# Tuning a minibinder against an Albibacterium protein

The target is a pyrroline-5-carboxylate reductase catalytic N-terminal domain-containing protein from Albibacterium.

Target sequence: MAVKQTIAFIGAADELYTVLVKKLAQANYPLLFISNDGYRYQQLTDQIKSDIPNADIETTDCAKEACWEADIIALFDNTTLEKELIERISAVATQKIVICISTSDNHNLSSIQTKDLQSMLPNSKVIQVFHDISGLELLVSGADQEAIELVSEIFENAGFIITEKV

Starting minibinder: NVINKFRRMLRAYLRHLRILIVDGLLSEEDKEEAKKQFKEAKELAKQVSKEDFDKIVKEEVDAQFKDGEITEEEVIKIFEEN

Predicted structure:
């Protein structure tokens, strides 16, 4: 069996992203939830484990520890990235894939743009994942083609359909 | 679950070693975190059966390294150090 990458999520509590997170858990990816709001992630963890009792999920408030442990660091486009948090991620994200997840129901401009994030994390491989919330379709984009292929494979394994790779 | 946590920490440590071999460019904070988490992984390894430990090491090494790179035996030796 192929080894499943560990994915750390920063600041995810929005209902818009719950389906995506659950599908990754269903595909047996280990998930680390990074949040100071333990109640929100405890609810999501409980919900996932009611369907998948053996899911590998851990919640922590130590971003540096979780980001170092993870193979992939995931951010949602509605996450506020303060300078201190970006510095913590950067310190332990050398050669790591950092994905920024956005969705079709977000009609406002994202507070995080992939171009700006890549400049703040110059040693990381920043990838944009756009989820069409009406279905299972994803668009995957970024500068590193190998990272695009790996991210696409992860989401395909989770049951998503990759409609574009740019 | 101790086995799951050990696997994740071992995977992260092996990735750390792979980056050192290929690039050699890691921040001091990366190196400090690696030392901390390796100490935790060694403590977790004591709670894992030898059978599970050997299986996990083989799976993770096979996934991340080719012949002539870091081997299962080298990783086992690193974890057997006191």

Every structure and binding effect described here is a computer prediction, not a measurement.

## 1. Arg8Phe, Glu40Leu, Ala63Leu

These three substitutions are predicted to diminish binding sharply, and the variant cannot be placed reliably on the target. In the starting design, Arg8 on the binder's first helix forms salt bridges with target Asp56, Glu58 and Glu69. Phenylalanine has no charge to offer that acidic cluster, which probably outweighs any relief from moving binder Glu40's negative charge out of range of target Glu65.

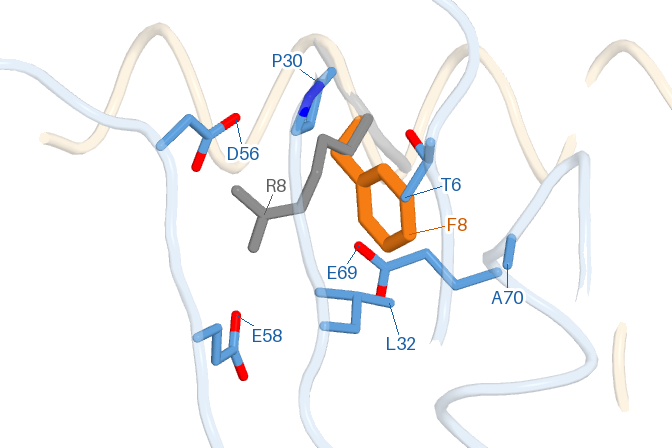
Arg8Phe, overlaid on the earlier design's pose near target Asp56, Glu58 and Glu69, with the old side chain gray, the new one orange and target residues blue. These views use one predicted model apiece and draw its polar contacts as dashes; the text counts only contacts that most of the models share.

## 2. Arg11Thr, Leu26Arg

With this pair, computed binding falls far below that of the starting design. Binder Arg11 lies against target Val3 and Asp71, whereas the shorter threonine only grazes Val3. In the binder's loop, arginine gives up Leu26's contact with target Thr94. Both positions lose packing, so either could be responsible.

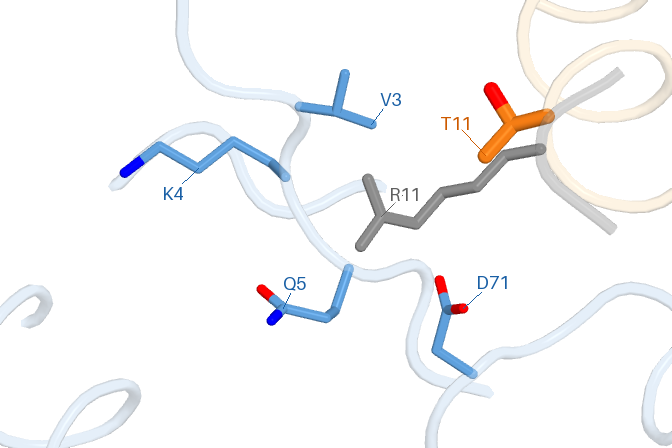
Arg11Thr beside target Val3 and Asp71.

## 3. Arg15Gln, Gln37Glu

This variant is much less likely to bind, by the model, and has no dependable placement. Binder Arg15 normally pairs with target Asp71 and hydrogen-bonds to the nearby backbone. On the second helix, Gln37 bonds to the backbone of target Glu65, so glutamate would put an acid beside an acid. That repulsion is a plausible culprit, though it isn't tested alone.

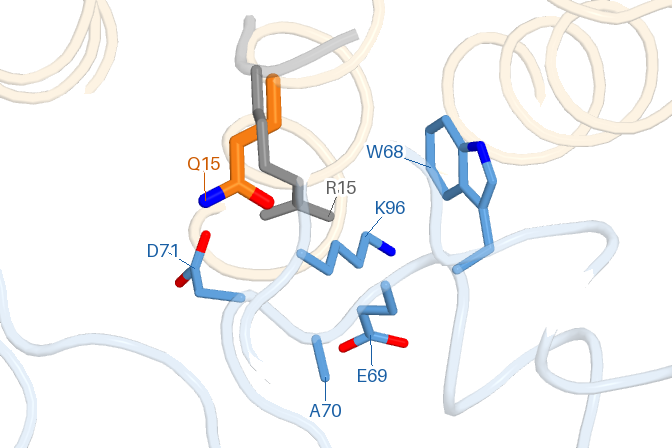
Arg15Gln, overlaid on the earlier design's pose near target Trp68, Glu69 and Asp71.

## 4. Asp23Met, Glu33Tyr, Ala34Asn, Gln37Met

Together, these substitutions are predicted to boost binding, and the variant becomes the current lead. Binder Glu33 sat uncomfortably near target Glu65. Tyrosine removes that charge and rests against target Lys64, Trp68 and Val92. Binder Asn34 adds a hydrogen bond to Trp68, Met37 trades a backbone bond for packing along Glu65 and Trp68, and Met23 makes fuller contact with target Gln95.

Less repulsion and better coverage of the tryptophan likely help, but the credit belongs to the group.

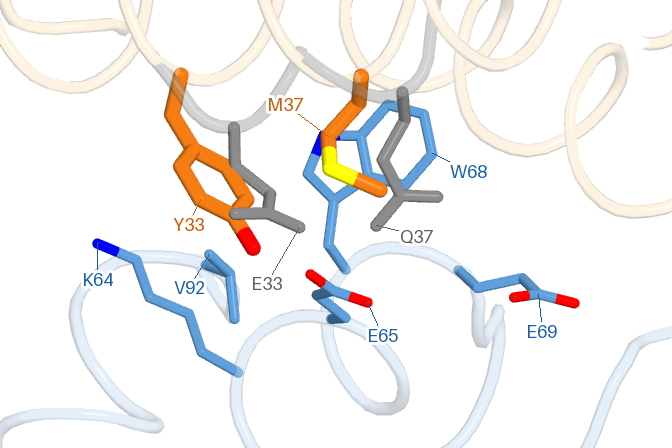
Glu33Tyr and Gln37Met around target Lys64, Glu65, Trp68 and Val92.

## 5. His16Asn, Ile19Leu, Glu29Gln

Computed binding holds roughly steady, so the current lead stays. Binder His16 hydrogen-bonds to target Trp68 and Lys96, while asparagine only brushes Trp68. Leucine takes over Ile19's contacts with target Thr94 and Gln95, and binder position 29 has no lasting contact either way. The histidine's bonds appear dispensable here.

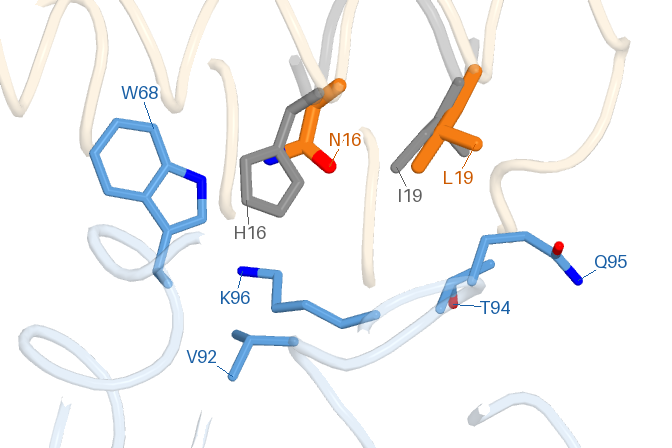
His16Asn and Ile19Leu near target Trp68, Thr94, Gln95 and Lys96.

## 6. Tyr13Val, Phe38Leu

The model finds this variant more likely to bind, making it the current lead. The contacts don't explain why. Valine makes less contact with target Trp68 than binder Tyr13 did, and neither residue at binder position 38 consistently reaches the target. Smaller side chains may let the helices settle better, but that is a guess.

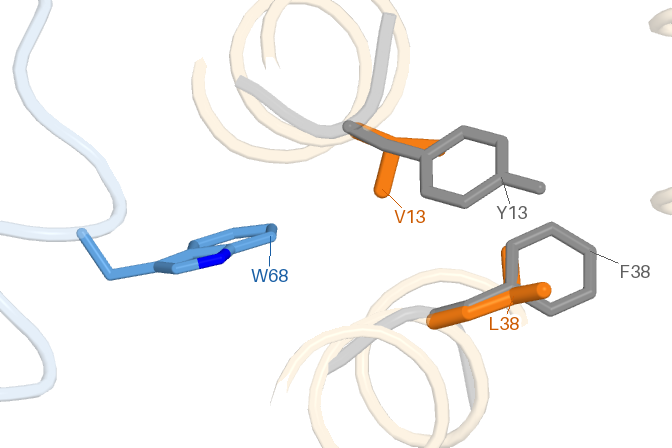
Tyr13Val next to target Trp68.

## 7. Arg15Met, Tyr33Lys, Glu60Asp

Computed binding drops steeply with this trio. At binder position 15, methionine still touches target Asp71 but cannot form arginine's salt bridge. Lysine keeps Tyr33's contact with target Trp68 while losing Lys64 and Val92. On the binder's third helix, the shorter Asp60 hardly reaches target Val3. The cost may be spread across all three sites.

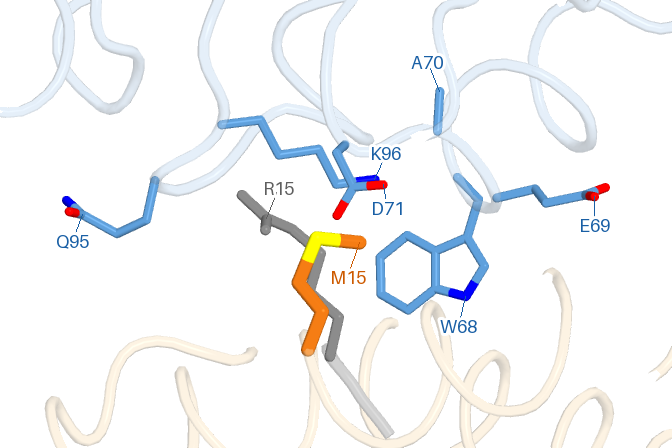
Arg15Met near target Asp71 and Lys96.

## 8. His16Phe, Tyr33Phe

Installing these two phenylalanines is predicted to diminish binding greatly. Binder Phe33 retains the tyrosine's packing partners, but Phe16 loses all steady contact, including histidine's hydrogen bonds to target Trp68 and Lys96. Since a variant with Asn16 was tolerated, a bulky nonpolar ring may fit poorly there. The missing tyrosine hydroxyl could also matter.

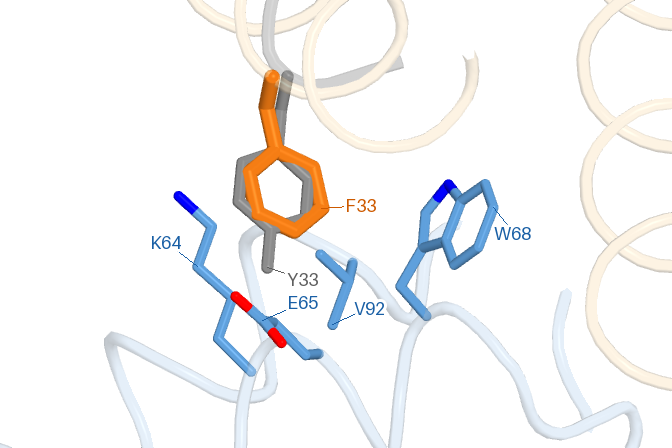
Tyr33Phe among target Lys64, Glu65, Trp68 and Val92.

## 9. Asn4Glu, Arg11Leu

By the model, this variant is far less likely to bind. Binder Asn4 rests against target Asp56, and glutamate brings a like charge to that spot. Leucine preserves Arg11's contact with target Val3, but loses Asp71 and the hydrogen bonds to Thr6 and the Lys4 backbone. Hydrophobic contact alone seems a poor replacement for arginine's polar reach.

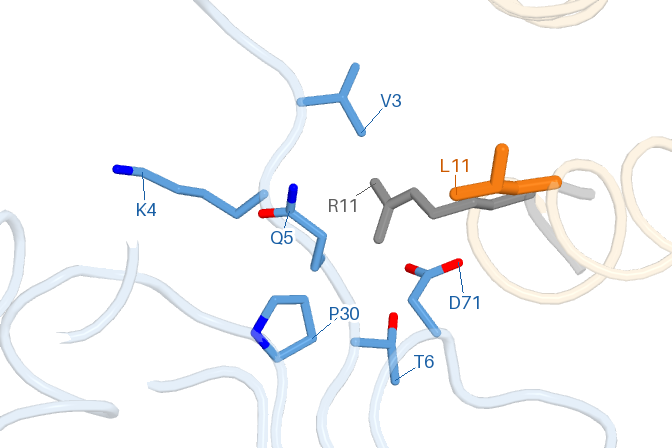
Arg11Leu near target Val3, Lys4, Thr6 and Asp71.

## 10. Arg15Gln, His16Gln, Asp30Asn

These substitutions leave predicted binding about the same, and are not kept. Binder Gln15 replaces the salt bridge to target Asp71 with a hydrogen bond and removes a positive charge near target Lys96. Gln16 still lies against target Trp68, while Asn30 makes only glancing contacts. Position 15 can therefore do without arginine in this setting, which adds to the suspicion of Gln37Glu in variant 3.

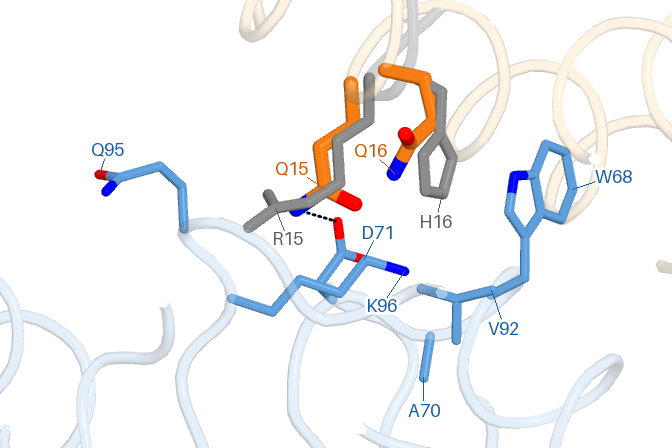
Arg15Gln and His16Gln near target Trp68, Asp71 and Lys96.

## 11. Asn4Lys, Ala12Lys, Met37Tyr

Here computed binding goes down heavily, and no reliable complex emerges. Binder Ala12 nestles against target Trp68 and Glu69, where a long lysine may not fit. Tyrosine could also crowd the surface that binder Met37 covers. Lysine at binder position 4 looks compatible with target Asp56, but any benefit is hidden.

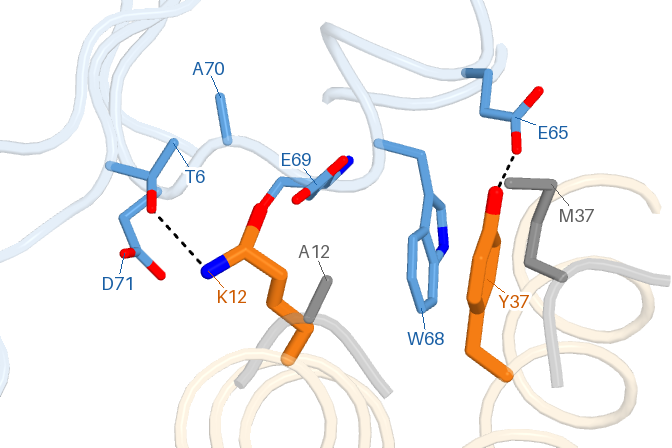
Ala12Lys and Met37Tyr around target Glu65, Trp68 and Glu69.

## 12. Arg11Phe, Val13Glu, Met37Tyr, Glu40His

This set is predicted to weaken binding severely, leaving the binder's position uncertain. Phenylalanine cannot make binder Arg11's hydrogen bonds, and Glu13 would put a charge near target Trp68. Met37Tyr appears in a second unfavorable variant, again with other suspects. Whether His40 eases the repulsion with target Glu65 can't be judged.

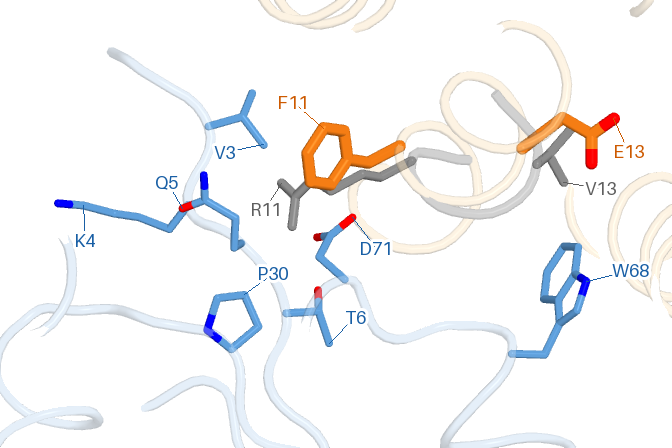
Arg11Phe and Val13Glu near target Val3, Thr6, Trp68 and Asp71.

## 13. Arg8Lys, Arg11Asp

Replacing these arginines makes binding much less likely, by the model. Lysine keeps the charge at binder position 8, yet bridges only to target Asp56, losing Glu58 and Glu69. Arginine's broad guanidinium group seems better suited to engaging several acids at once. Meanwhile, binder Asp11 faces a like charge in target Asp71, and binder Lys5 loses its salt bridges.

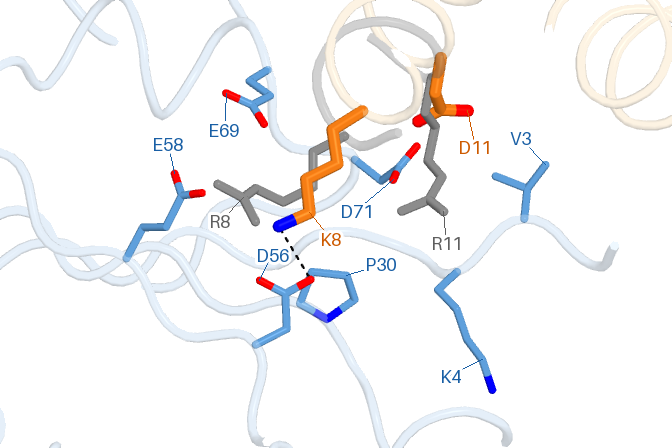
Arg8Lys and Arg11Asp near target Asp56, Glu58, Glu69 and Asp71.

## 14. Met9Lys, Tyr33Leu

This pair brings a large fall in computed binding. Binder Lys9 gains a salt bridge to target Glu69 but surrenders methionine's packing against Trp68, and binder Lys5 loses its bridges to Glu58 and Glu69. Leucine at binder position 33 no longer reaches target Val92. A new ion pair apparently cannot make up for these losses.

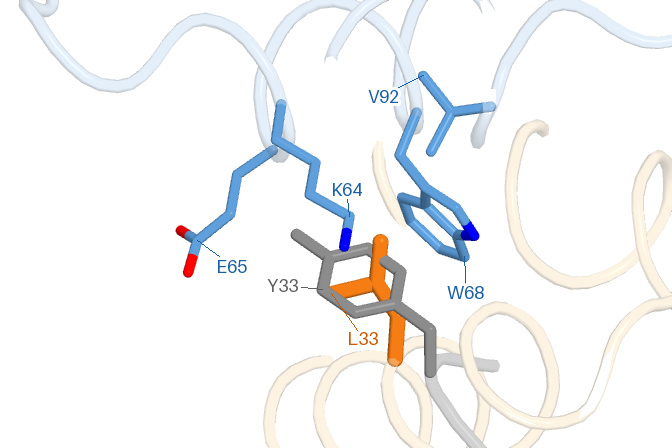
Tyr33Leu beside target Lys64, Trp68 and Val92.

## 15. Ala12Ser, Leu25Ala

These two substitutions are predicted to diminish binding, though less drastically. Binder Ser12 keeps alanine's contacts and adds a hydrogen bond to the backbone of target Trp68, while binder His16 loses its own bond to that backbone. In the loop, alanine forfeits Leu25's contact with target Gln95. The lost packing or the reshuffled bonds could account for the decline.

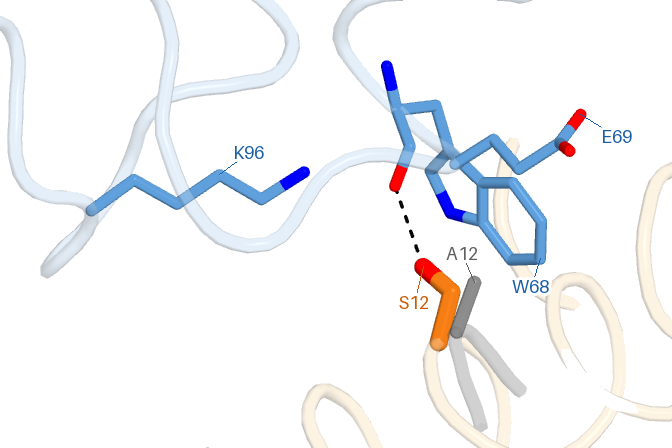
Ala12Ser beside target Trp68 and Glu69.

## 16. Lys5Arg, Arg11Met, Ala12Gly, Lys36Arg

The resulting variant is far less likely to bind, by the model, which finds no convincing arrangement for it. Both lysine swaps conserve charge, so suspicion falls on the others. Methionine lacks binder Arg11's hydrogen-bonding tip. Glycine removes the methyl group that binder Ala12 sets against target Trp68 and Glu69, and may loosen the helix.

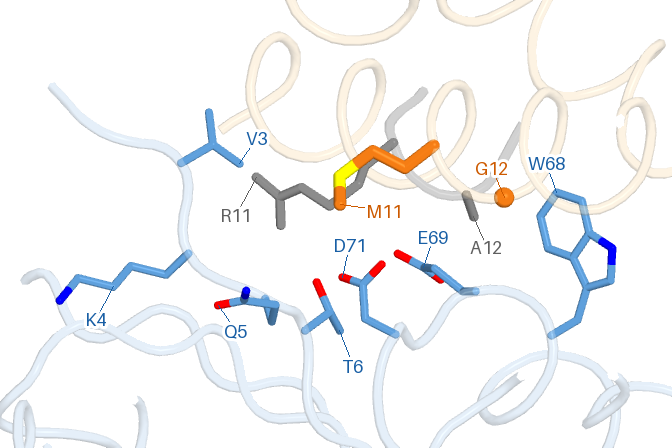
Arg11Met and Ala12Gly near target Val3, Trp68, Glu69 and Asp71.

## 17. Leu20Asp, Asp30Gln, Ala63Asp

Computed binding goes up with these substitutions, and all three are carried forward. Binder Asp30 only skimmed target Ala91, but the longer glutamine hydrogen-bonds to that residue's backbone and to Thr94. Binder position 20 stays clear of the target, and Asp63 keeps alanine's contact with target Val3. Elsewhere, binder Leu26 regains target Thr94, and Arg11 swaps a backbone bond for a salt bridge with target Asp71. Gln30 offers the clearest explanation, although it isn't isolated.

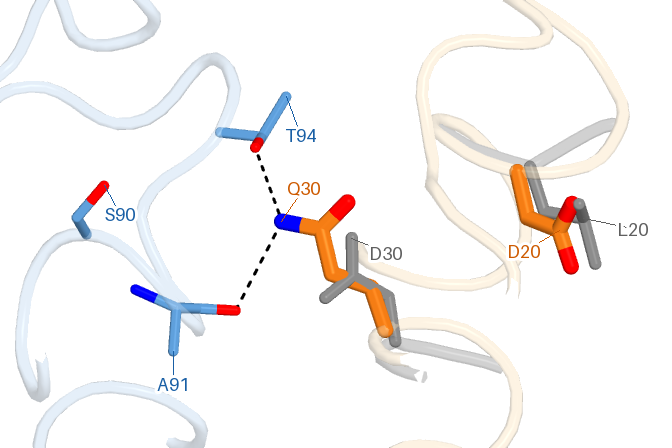
Asp30Gln and Leu20Asp with target Ser90, Ala91 and Thr94.

## What this target wants from a binder

The best design combines the substitutions from variants 4, 6 and 17. It has a confidently modelled interface and is predicted to be far more likely to bind than the starting design.

Final minibinder: NVINKFRRMLRAVLRHLRIDIVMGLLSEEQKEYNKKMLKEAKELAKQVSKEDFDKIVKEEVDDQFKDGEITEEEVIKIFEEN

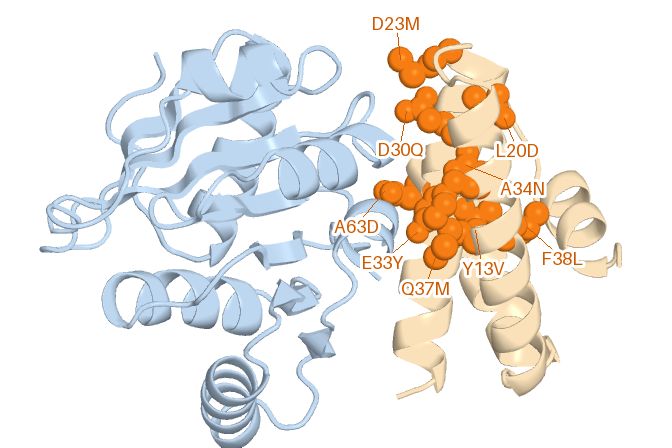
The final complex, with the target pale blue, the binder pale orange and side chains that differ from the start shown as orange spheres.

The predictions favor positive charge along the binder's first helix. Arg8 engages target Asp56, Glu58 and Glu69, supported by Lys5, while Arg11 spans target Val3 and Asp71. Every variant replacing either arginine fares much worse, though always alongside other changes. Binder positions 15 and 16 are more forgiving, with polar replacements tolerated in some combinations.

Around target Trp68, the model prefers close, mostly uncharged packing: a small Ala12, flexible Met9 and Met37, and aromatic Tyr33, with Asn34 supplying a hydrogen bond. At target Ala91, Thr94 and Gln95, it favors the reach of binder Gln30, backed by nonpolar side chains at positions 19, 23, 25 and 26.

The predictions argue against acids facing target Asp56, Glu65 or Asp71, against bulk at binder positions 12 and 16, and against accepting a new polar bond at the expense of existing packing.